# A helical minibinder against IF-1, side chain by side chain

We start with a 94-residue minibinder that lays its first two helices against translation initiation factor IF-1 from Coxiella burnetii.

The starting binder: SEEEEERRLVRIMKRIIRFAEIFIELMEKGKVKSEFIADFMLFAVEKYFRRLLKNIAKSKSKNPKYYKALLKFKKAIKKNLKMLRKLIKKLKAQ

The target: MAKEESIEMQGTVVDSLPNTTFRVKLENGHVVTAHISGRMRKHYIRILTGDAVTVELTPYDLTRGRIVYREAGKKPPTSKAEE

Folding the sequences together gives this model.
Amino acid sequence: MAKEESIEMQGTVVDSLPNTTFRVKLENGHVVTAHISGRMRKHYIRILTGDAVTVELTPYDLTRGRIVYREAGKKPPTSKAEE
Amino acid sequence: SEEEEERRLVRIMKRIIRFAEIFIELMEKGKVKSEFIADFMLFAVEKYFRRLLKNIAKSKSKNPKYYKALLKFKKAIKKNLKMLRKLIKKLKAQ
Repeated sequence: MAKEESIEMQGTVVDSLPNTTFRVKLENGHVVTAHISGRMRKHYIRILTGDAVTVELTPYDLTRGRIVYREAGKKPPTSKAEE
Repeated sequence: SEEEEERRLVRIMKRIIRFAEIFIELMEKGKVKSEFIADFMLFAVEKYFRRLLKNIAKSKSKNPKYYKALLKFKKAIKKNLKMLRKLIKKLKAQ
């Protein structure tokens, strides 16, 4: 319902800002300001410069987004051994 | 499973179609001033269109209902792309 007006875009974290906010460079070079999702914050997901992430955007403000997923693309998974 | 992936793609395509429609409306109302932002939107819709085309090619003989849905999405996204390109050209000419 709420997600019917959003899309997901892939990008790379290029800067860390206060309050769990990050600058993310998308595939087209556009840089958005994104905060981590509440779920990721609750699970203590750490986001670092260089991480591949998925950002949720709405058509109303393409300069801001929400990080909803940290991709395991070129980075080794960090959590699989931690059962 | 293949069925879960099909349902996910259907959902994604519905979302990008709606996303583009809203953005087109905003452009028509003069609420988008940045050529870079408008070009970003076109890039996003084009990316999803390419993904759709790849899936149409893979699905032709496997699930007729799914295939027909993808063809409907293709028609809708082509319409959105045509309108976006027209509006972006107009924006850049100002």

Helix 1 follows the target's N-terminal stretch, Lys3 to Ile7, and reaches the loop carrying Pro59, Tyr60 and Leu62. Helix 2 covers target Met9 and a polar rim formed by Glu27, Asn28 and His30. Each round mutates the best design so far and is compared with it. All structures and effects come from computation, with no experimental measurement behind them.

## Helix 2 and the patch around target Met9

Round 1 pairs Arg18Leu with Phe40Ser. Arg18 only grazes target Glu4 and Glu5, whereas Phe40 nestles among target Met9, Leu26, Asn28, His30, Leu57 and Leu62. The pair ranks lower, so we keep the starting design. No reliable pose emerges, perhaps because serine leaves too much of that patch uncovered, though either mutation could be responsible.

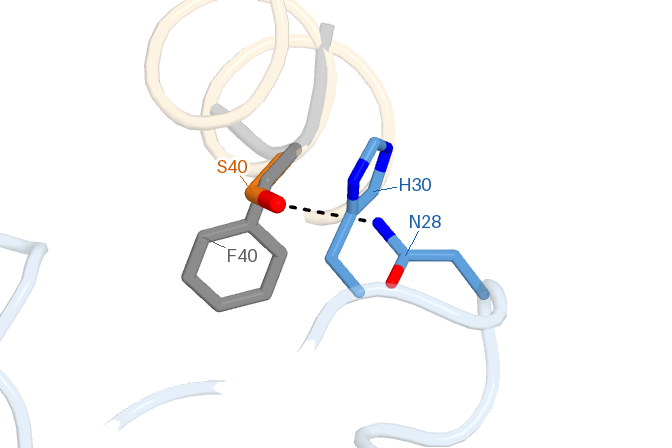
Phe40Ser near target Asn28 and His30, with the old binder laid onto the new pose, the old side chain gray, the new one orange and target residues blue. These views use one predicted model apiece and draw its polar contacts as dashes; a bond that most other predictions lack is treated as absent in the text.

Round 2 makes a single mutation, Phe43Trp, where the old ring rests on target Met9, Glu27 and Asn28. This is predicted to be advantageous, and we carry it forward. Tryptophan meets the same residues, so its broader ring may simply cover them more fully.

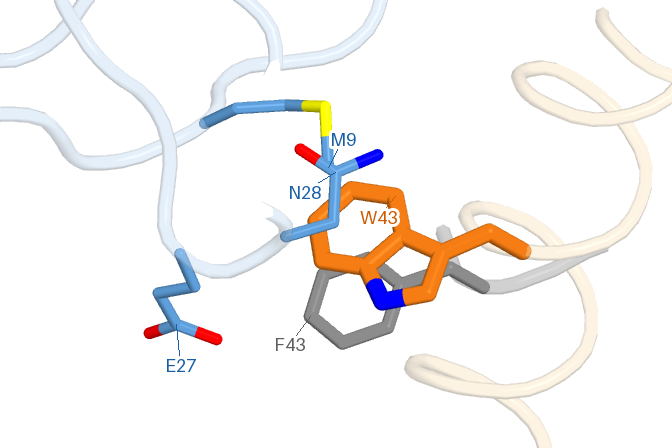
Phe43Trp with target Met9, Glu27 and Asn28.

In round 3 we have Ile22Lys and Phe40Tyr. Ile22 lies against target Glu5, Pro59 and Tyr60, and Phe40 here touches target Leu26, His30, Val32 and Leu62. The combination is predicted to be severely damaging and is dropped. Without a dependable pose, we can only suspect the cost of burying a charge or an extra hydroxyl.

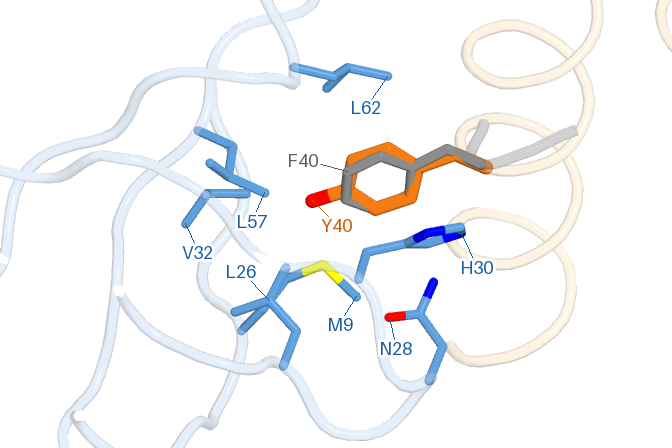
Phe40Tyr amid target residues including Met9, Leu26, His30 and Leu62.

Round 4 combines Trp43Phe, over target Met9, Glu27 and Asn28, with Lys74Arg, at a helix 3 position that has no lasting target contact. It underperforms in silico, so Trp43 stays. Phenylalanine keeps the same neighbours and Arg74 remains off the interface, which suggests that the smaller ring gives back the gain of round 2.

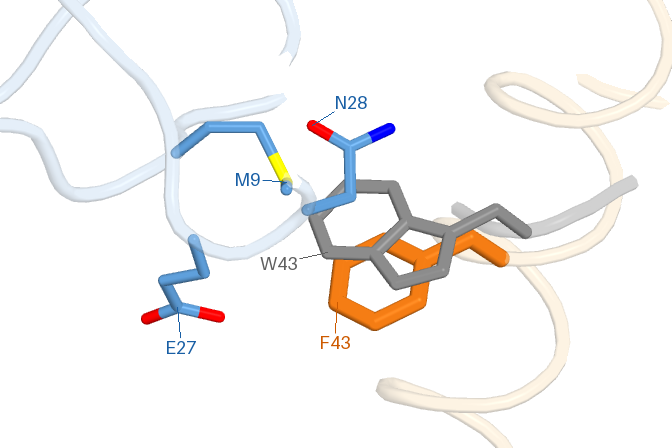
Trp43Phe beside target Met9, Glu27 and Asn28.

Round 5 takes the same Trp43Phe together with Phe36Glu, replacing a ring that leans on target His30. This design ranks higher and becomes the best so far. Phe43 has its familiar partners, while Glu36 just brushes His30. Since only Glu36 now differs from the start, it earns the credit. A polar side chain may suit this rim, although such light contact hardly explains the gain.

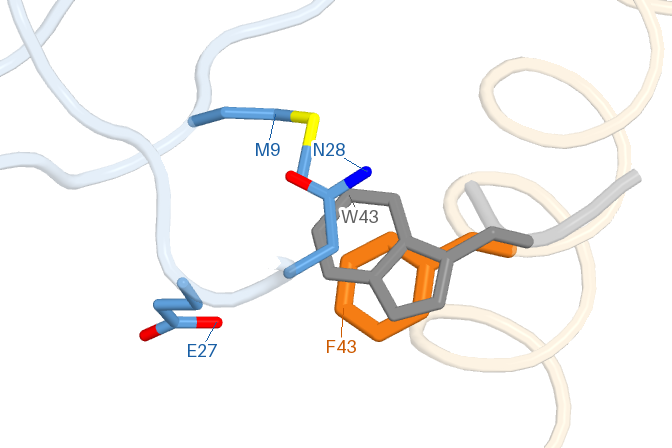
Trp43Phe over target Met9, Glu27 and Asn28.

## The flanks of the hydrophobic contact

Round 6 trims two helix 1 side chains with Ile16Val and Ile22Val. Ile16 touches target Ile7, and Ile22 meets target Glu5, Pro59 and Tyr60. The trimming is predicted to be tolerated, without a gain, so the isoleucines stay. Val16 scarcely reaches Ile7, but Val22 keeps its partners. A new salt bridge from binder Arg18 to target Glu5 may offset the lost packing.

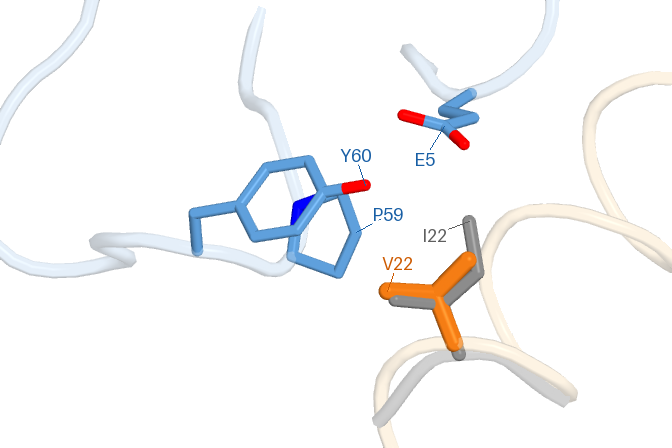
Ile22Val with target Glu5, Pro59 and Tyr60.

Round 7 brings Glu36Leu, at the light contact with target His30, and Ile37Asn, where isoleucine sits on target Leu62. The pair is predicted to destabilize the complex, and we set it aside. Leu36 rests on His30 and Asn37 still meets Leu62. Plausibly, both are mismatched: a greasy group on the polar rim, an amide against a hydrocarbon.

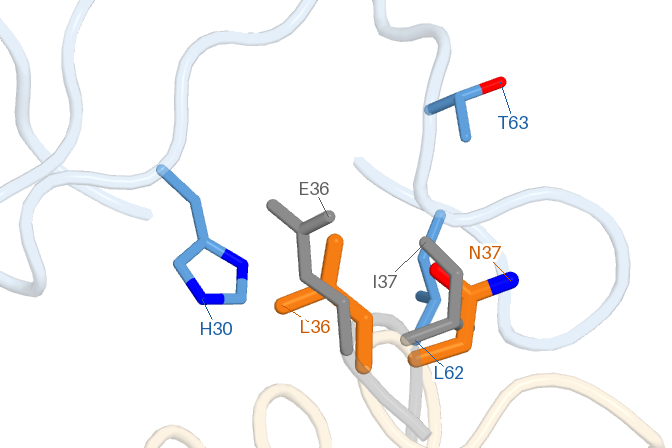
Ile37Asn and Glu36Leu with target His30, Leu62 and Thr63.

In round 8, Met41Leu alters a contact with target Leu62, and Lys47Thr replaces the salt-bridge partner of target Glu27. The design ranks far lower and is discarded. Neither new residue holds a steady contact. Binder Leu26 also leaves target Tyr60, and binder Tyr48 loses its hydrogen bond to the target's Glu8 backbone. Reach probably matters here, though we cannot separate the mutations.

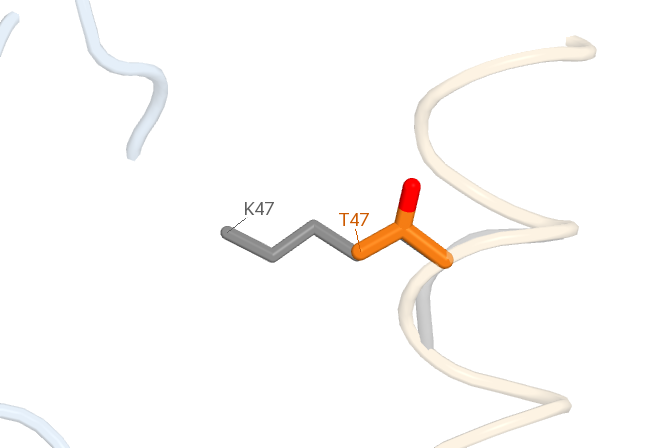
Lys47Thr, with the old binder laid onto the new pose and no target residue close enough to draw.

Round 9 applies Phe43Trp over target Met9, Glu27 and Asn28, now with Glu36 in the binder. It ranks about level, so Phe43 stays. Trp43 touches the same residues, but binder Phe40 loses target Met9 and Asn28, and binder Lys47 loses its salt bridge to target Glu27. In this setting, the larger ring may cost its neighbours as much as it adds.

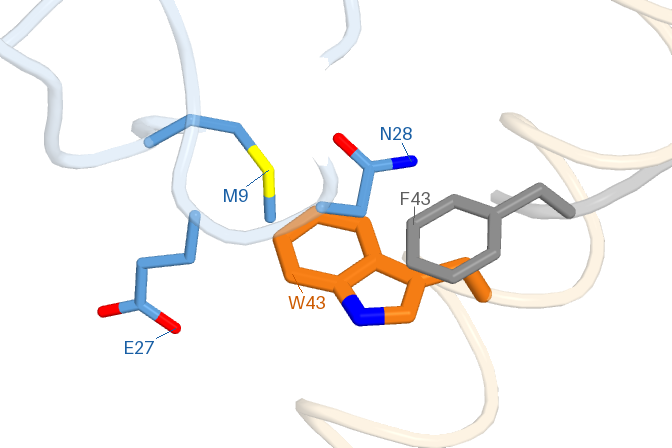
Phe43Trp against target Met9, Glu27 and Asn28.

## The target's N-terminal stretch and polar rim

Round 10 introduces Arg15Tyr and Phe19His. Arg15 hydrogen-bonds to the backbone of target Lys3 and lies along Glu4, while Phe19 spans target Ser6, Ile7, Leu57, Thr58, Pro59 and Leu62. The pair underperforms badly in silico and is not kept. The pose is uncertain, so a lost backbone bond and a more polar ring at position 19 remain only possible causes.

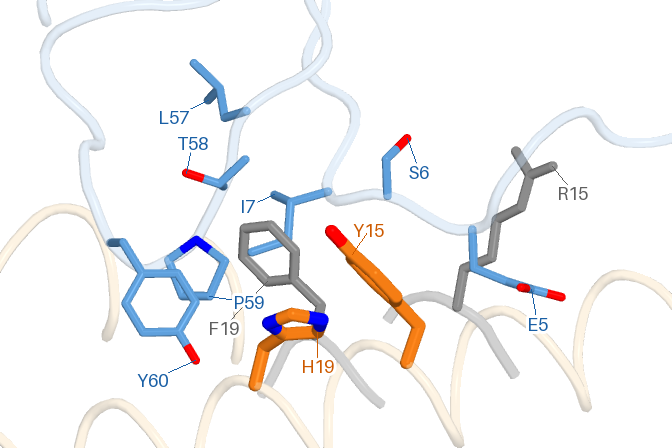
Phe19His and Arg15Tyr near target residues including Ser6, Ile7, Thr58 and Pro59.

Round 11 couples Arg15Gln, beside target Lys3 and Glu4, with Phe40Thr, replacing the ring among target Met9, Leu26, Asn28, His30, Leu57 and Leu62. Together they are predicted to stabilize the complex, and both go forward. Gln15 preserves the bond to the Lys3 backbone. Thr40 touches His30 and hydrogen-bonds to Asn28. Threonine may work by offering a hydroxyl plus a methyl group that serine lacks, without tyrosine's bulk, but Gln15 could share the credit.

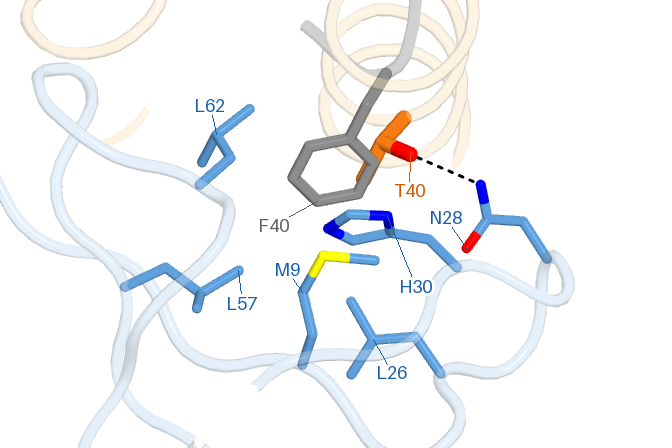
Phe40Thr with target Met9, Leu26, Asn28, His30, Leu57 and Leu62.

In round 12 the mutations are Thr40Phe and Phe43Trp. Thr40 engages target Asn28 and His30, and Phe43 covers target Met9, Glu27 and Asn28. The result ranks lower, and we keep neither. Both rings make their familiar contacts, but the bond to Asn28 disappears, as does one that binder Glu36 has formed with His30. Those polar contacts may be worth more than the extra bulk.

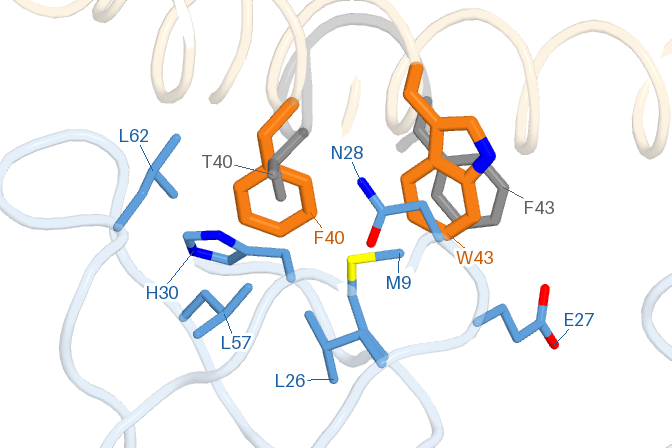
Thr40Phe and Phe43Trp with target residues including Met9, Glu27, Asn28 and His30.

Round 13 tries Gln15Arg and Glu36Ile, whose old side chains hydrogen-bond to the target's Lys3 backbone and His30, respectively. This is predicted to be damaging, so both old residues remain. Arg15 bonds to target Ser6 and forms a salt bridge with target Glu56, while Ile36 merely rests on His30. Losing the glutamate is a plausible cause, consistent with rounds 5 and 7.

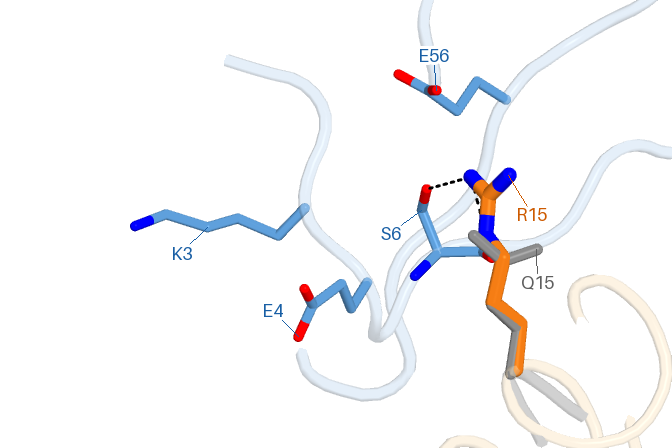
Gln15Arg with target Lys3, Glu4, Ser6 and Glu56.

Round 14 makes Arg8Gln and Arg18Lys. Arg8 has no persistent partner, and Arg18 skims target Glu4 and Glu5. The variant underperforms in silico and is left behind. Gln8 and Lys18 engage the target as little as their predecessors, so the contacts do not explain this result.

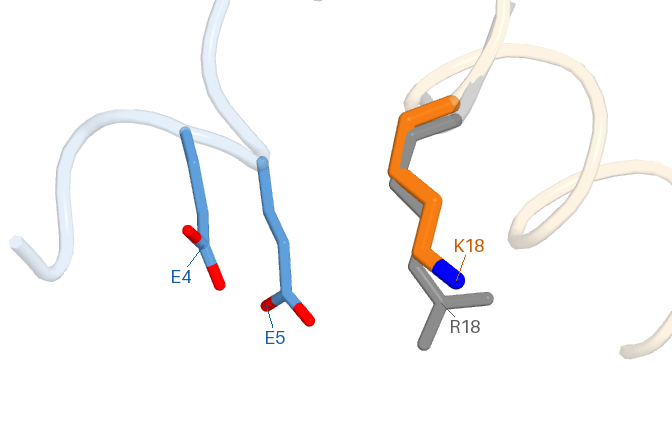
Arg18Lys near target Glu4 and Glu5.

## Helix 1 between target Ser6 and Pro59

Round 15 joins Phe19Tyr to Met41Val. Phe19 bridges the target's Ser6 and Ile7 to its Pro59 loop, and both old residues touch target Leu62. The pair is predicted to destabilize the complex strongly, and we drop it. Tyr19 gains a hydrogen bond to the target's Thr58 backbone but loses Leu57 and Leu62. Val41 still reaches Leu62, while binder Phe43 loses target Met9. Fitting the hydroxyl may shift the interface, although valine could contribute too.

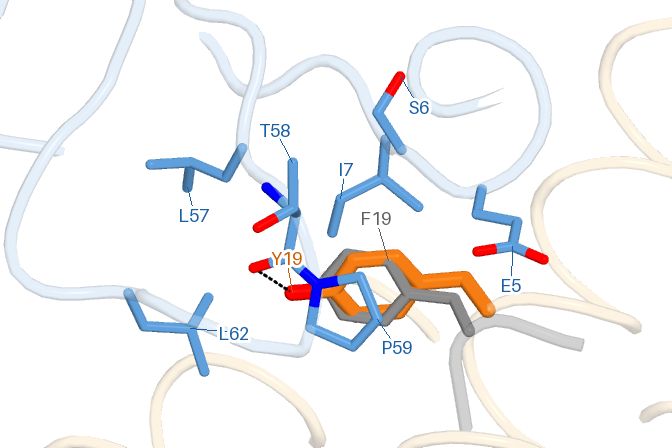
Phe19Tyr with target residues including Ser6, Ile7, Thr58 and Pro59.

In round 16, Ile22Thr changes the contact with target Glu5, Pro59 and Tyr60, and Thr40Phe the contact with target Asn28 and His30. The design ranks lower and is not retained. Thr22 hydrogen-bonds to Glu5 and keeps its other neighbours, while Phe40 trades the Asn28 bond for wider packing. The echo of round 12 points toward position 40, without isolating it.

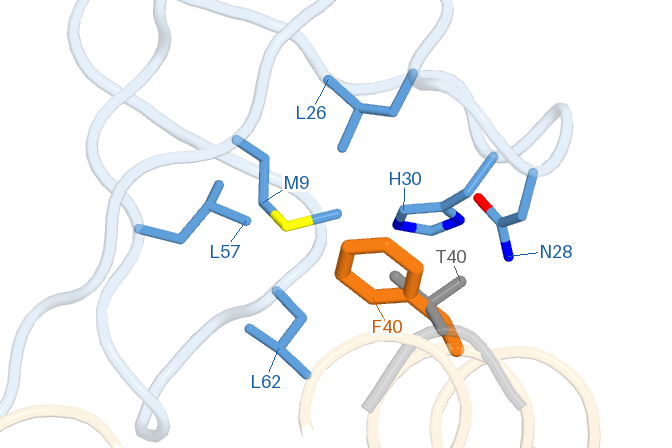
Thr40Phe among target Met9, Leu26, Asn28, His30, Leu57 and Leu62.

Round 17 is Gln15Asn alone, shortening a side chain that bonds to the target's Lys3 backbone and lies against Glu4. It is predicted to be tolerated but brings no advantage, so Gln15 stays. Asn15 hydrogen-bonds to Glu4 instead, apparently an even exchange.

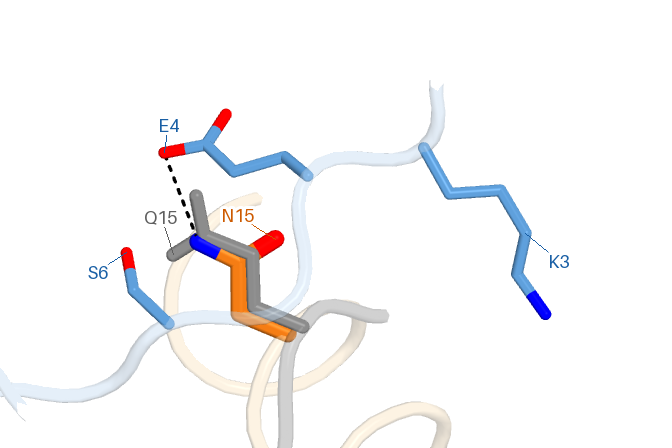
Gln15Asn with target Lys3, Glu4 and Ser6.

Round 18 combines Phe19Thr and Asp39His. Phe19 contacts target Ser6, Ile7, Leu57, Thr58, Pro59 and Leu62, while Asp39, on helix 2, has no regular partner. The pair outperforms the best design so far in silico and is kept. Thr19 hydrogen-bonds to the Ser6 backbone and still touches Ile7 and Pro59. His39 grazes target Asn28, and binder Thr40 now reaches target Met9. A compact hydrogen-bonding residue may fit where polar rings do not, though removing a negative charge near the rim could also help.

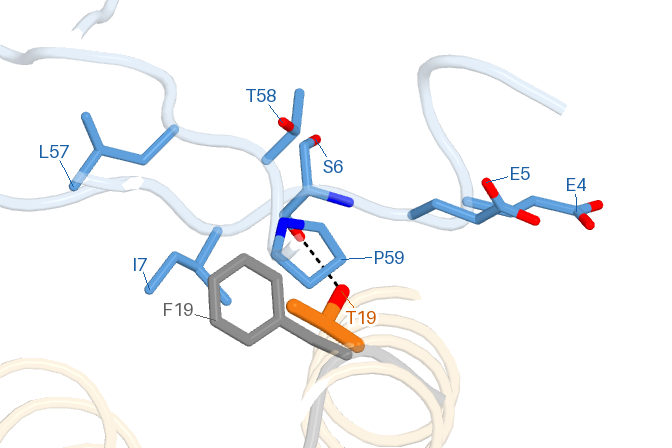
Phe19Thr with target residues including Ser6, Ile7 and Pro59.

## The interface as a whole

The best design overall comes from round 18: SEEEEERRLVRIMKQIIRTAEIFIELMEKGKVKSEEIAHTMLFAVEKYFRRLLKNIAKSKSKNPKYYKALLKFKKAIKKNLKMLRKLIKKLKAQ

It carries Arg15Gln, Phe19Thr, Phe36Glu, Asp39His and Phe40Thr. It ranks far higher than the start, and its interface is predicted with confidence.

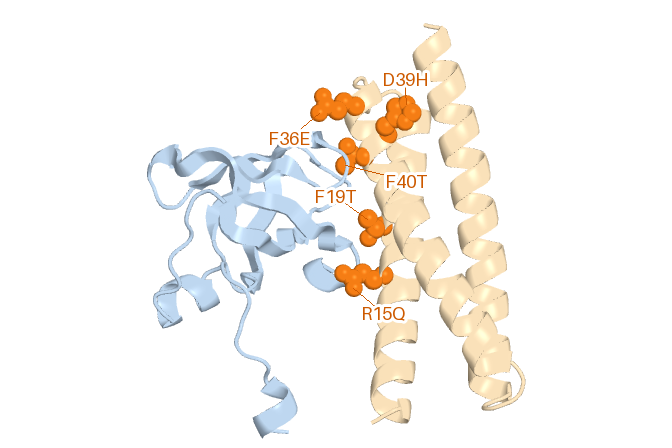
The whole final complex, with the target pale blue, the binder pale orange and side chains that differ from the start as orange spheres.

So what does this target want from a binder? The predictions favor a hydrophobic base supported by well-placed hydrogen bonds. Binder Ile16, Ile22, Phe23, Leu26, Ile37 and Met41 cover target Ile7 and the Pro59 loop, with valine tolerated at 16 and 22. An aromatic ring at binder position 43 covers target Met9, and phenylalanine suffices once Glu36 is present.

For the polar contacts, they favor an amide at binder position 15 facing the target's N-terminal stretch, glutamate at 36 facing target His30, and threonines at 19 and 40 bonding to target Ser6 and Asn28. Remember that each threonine arrives with another mutation, so its own share is an inference. Binder Lys47 and Tyr48 complete the interface by reaching target Glu27 and the Glu8 backbone.

The predictions argue against hydrophobic residues at binder position 36. More tentatively, since the evidence comes from paired mutations, they discourage histidine or tyrosine at 19, serine or aromatic rings at 40, polar residues at 22 and 37, and shorter side chains at 41 and 47.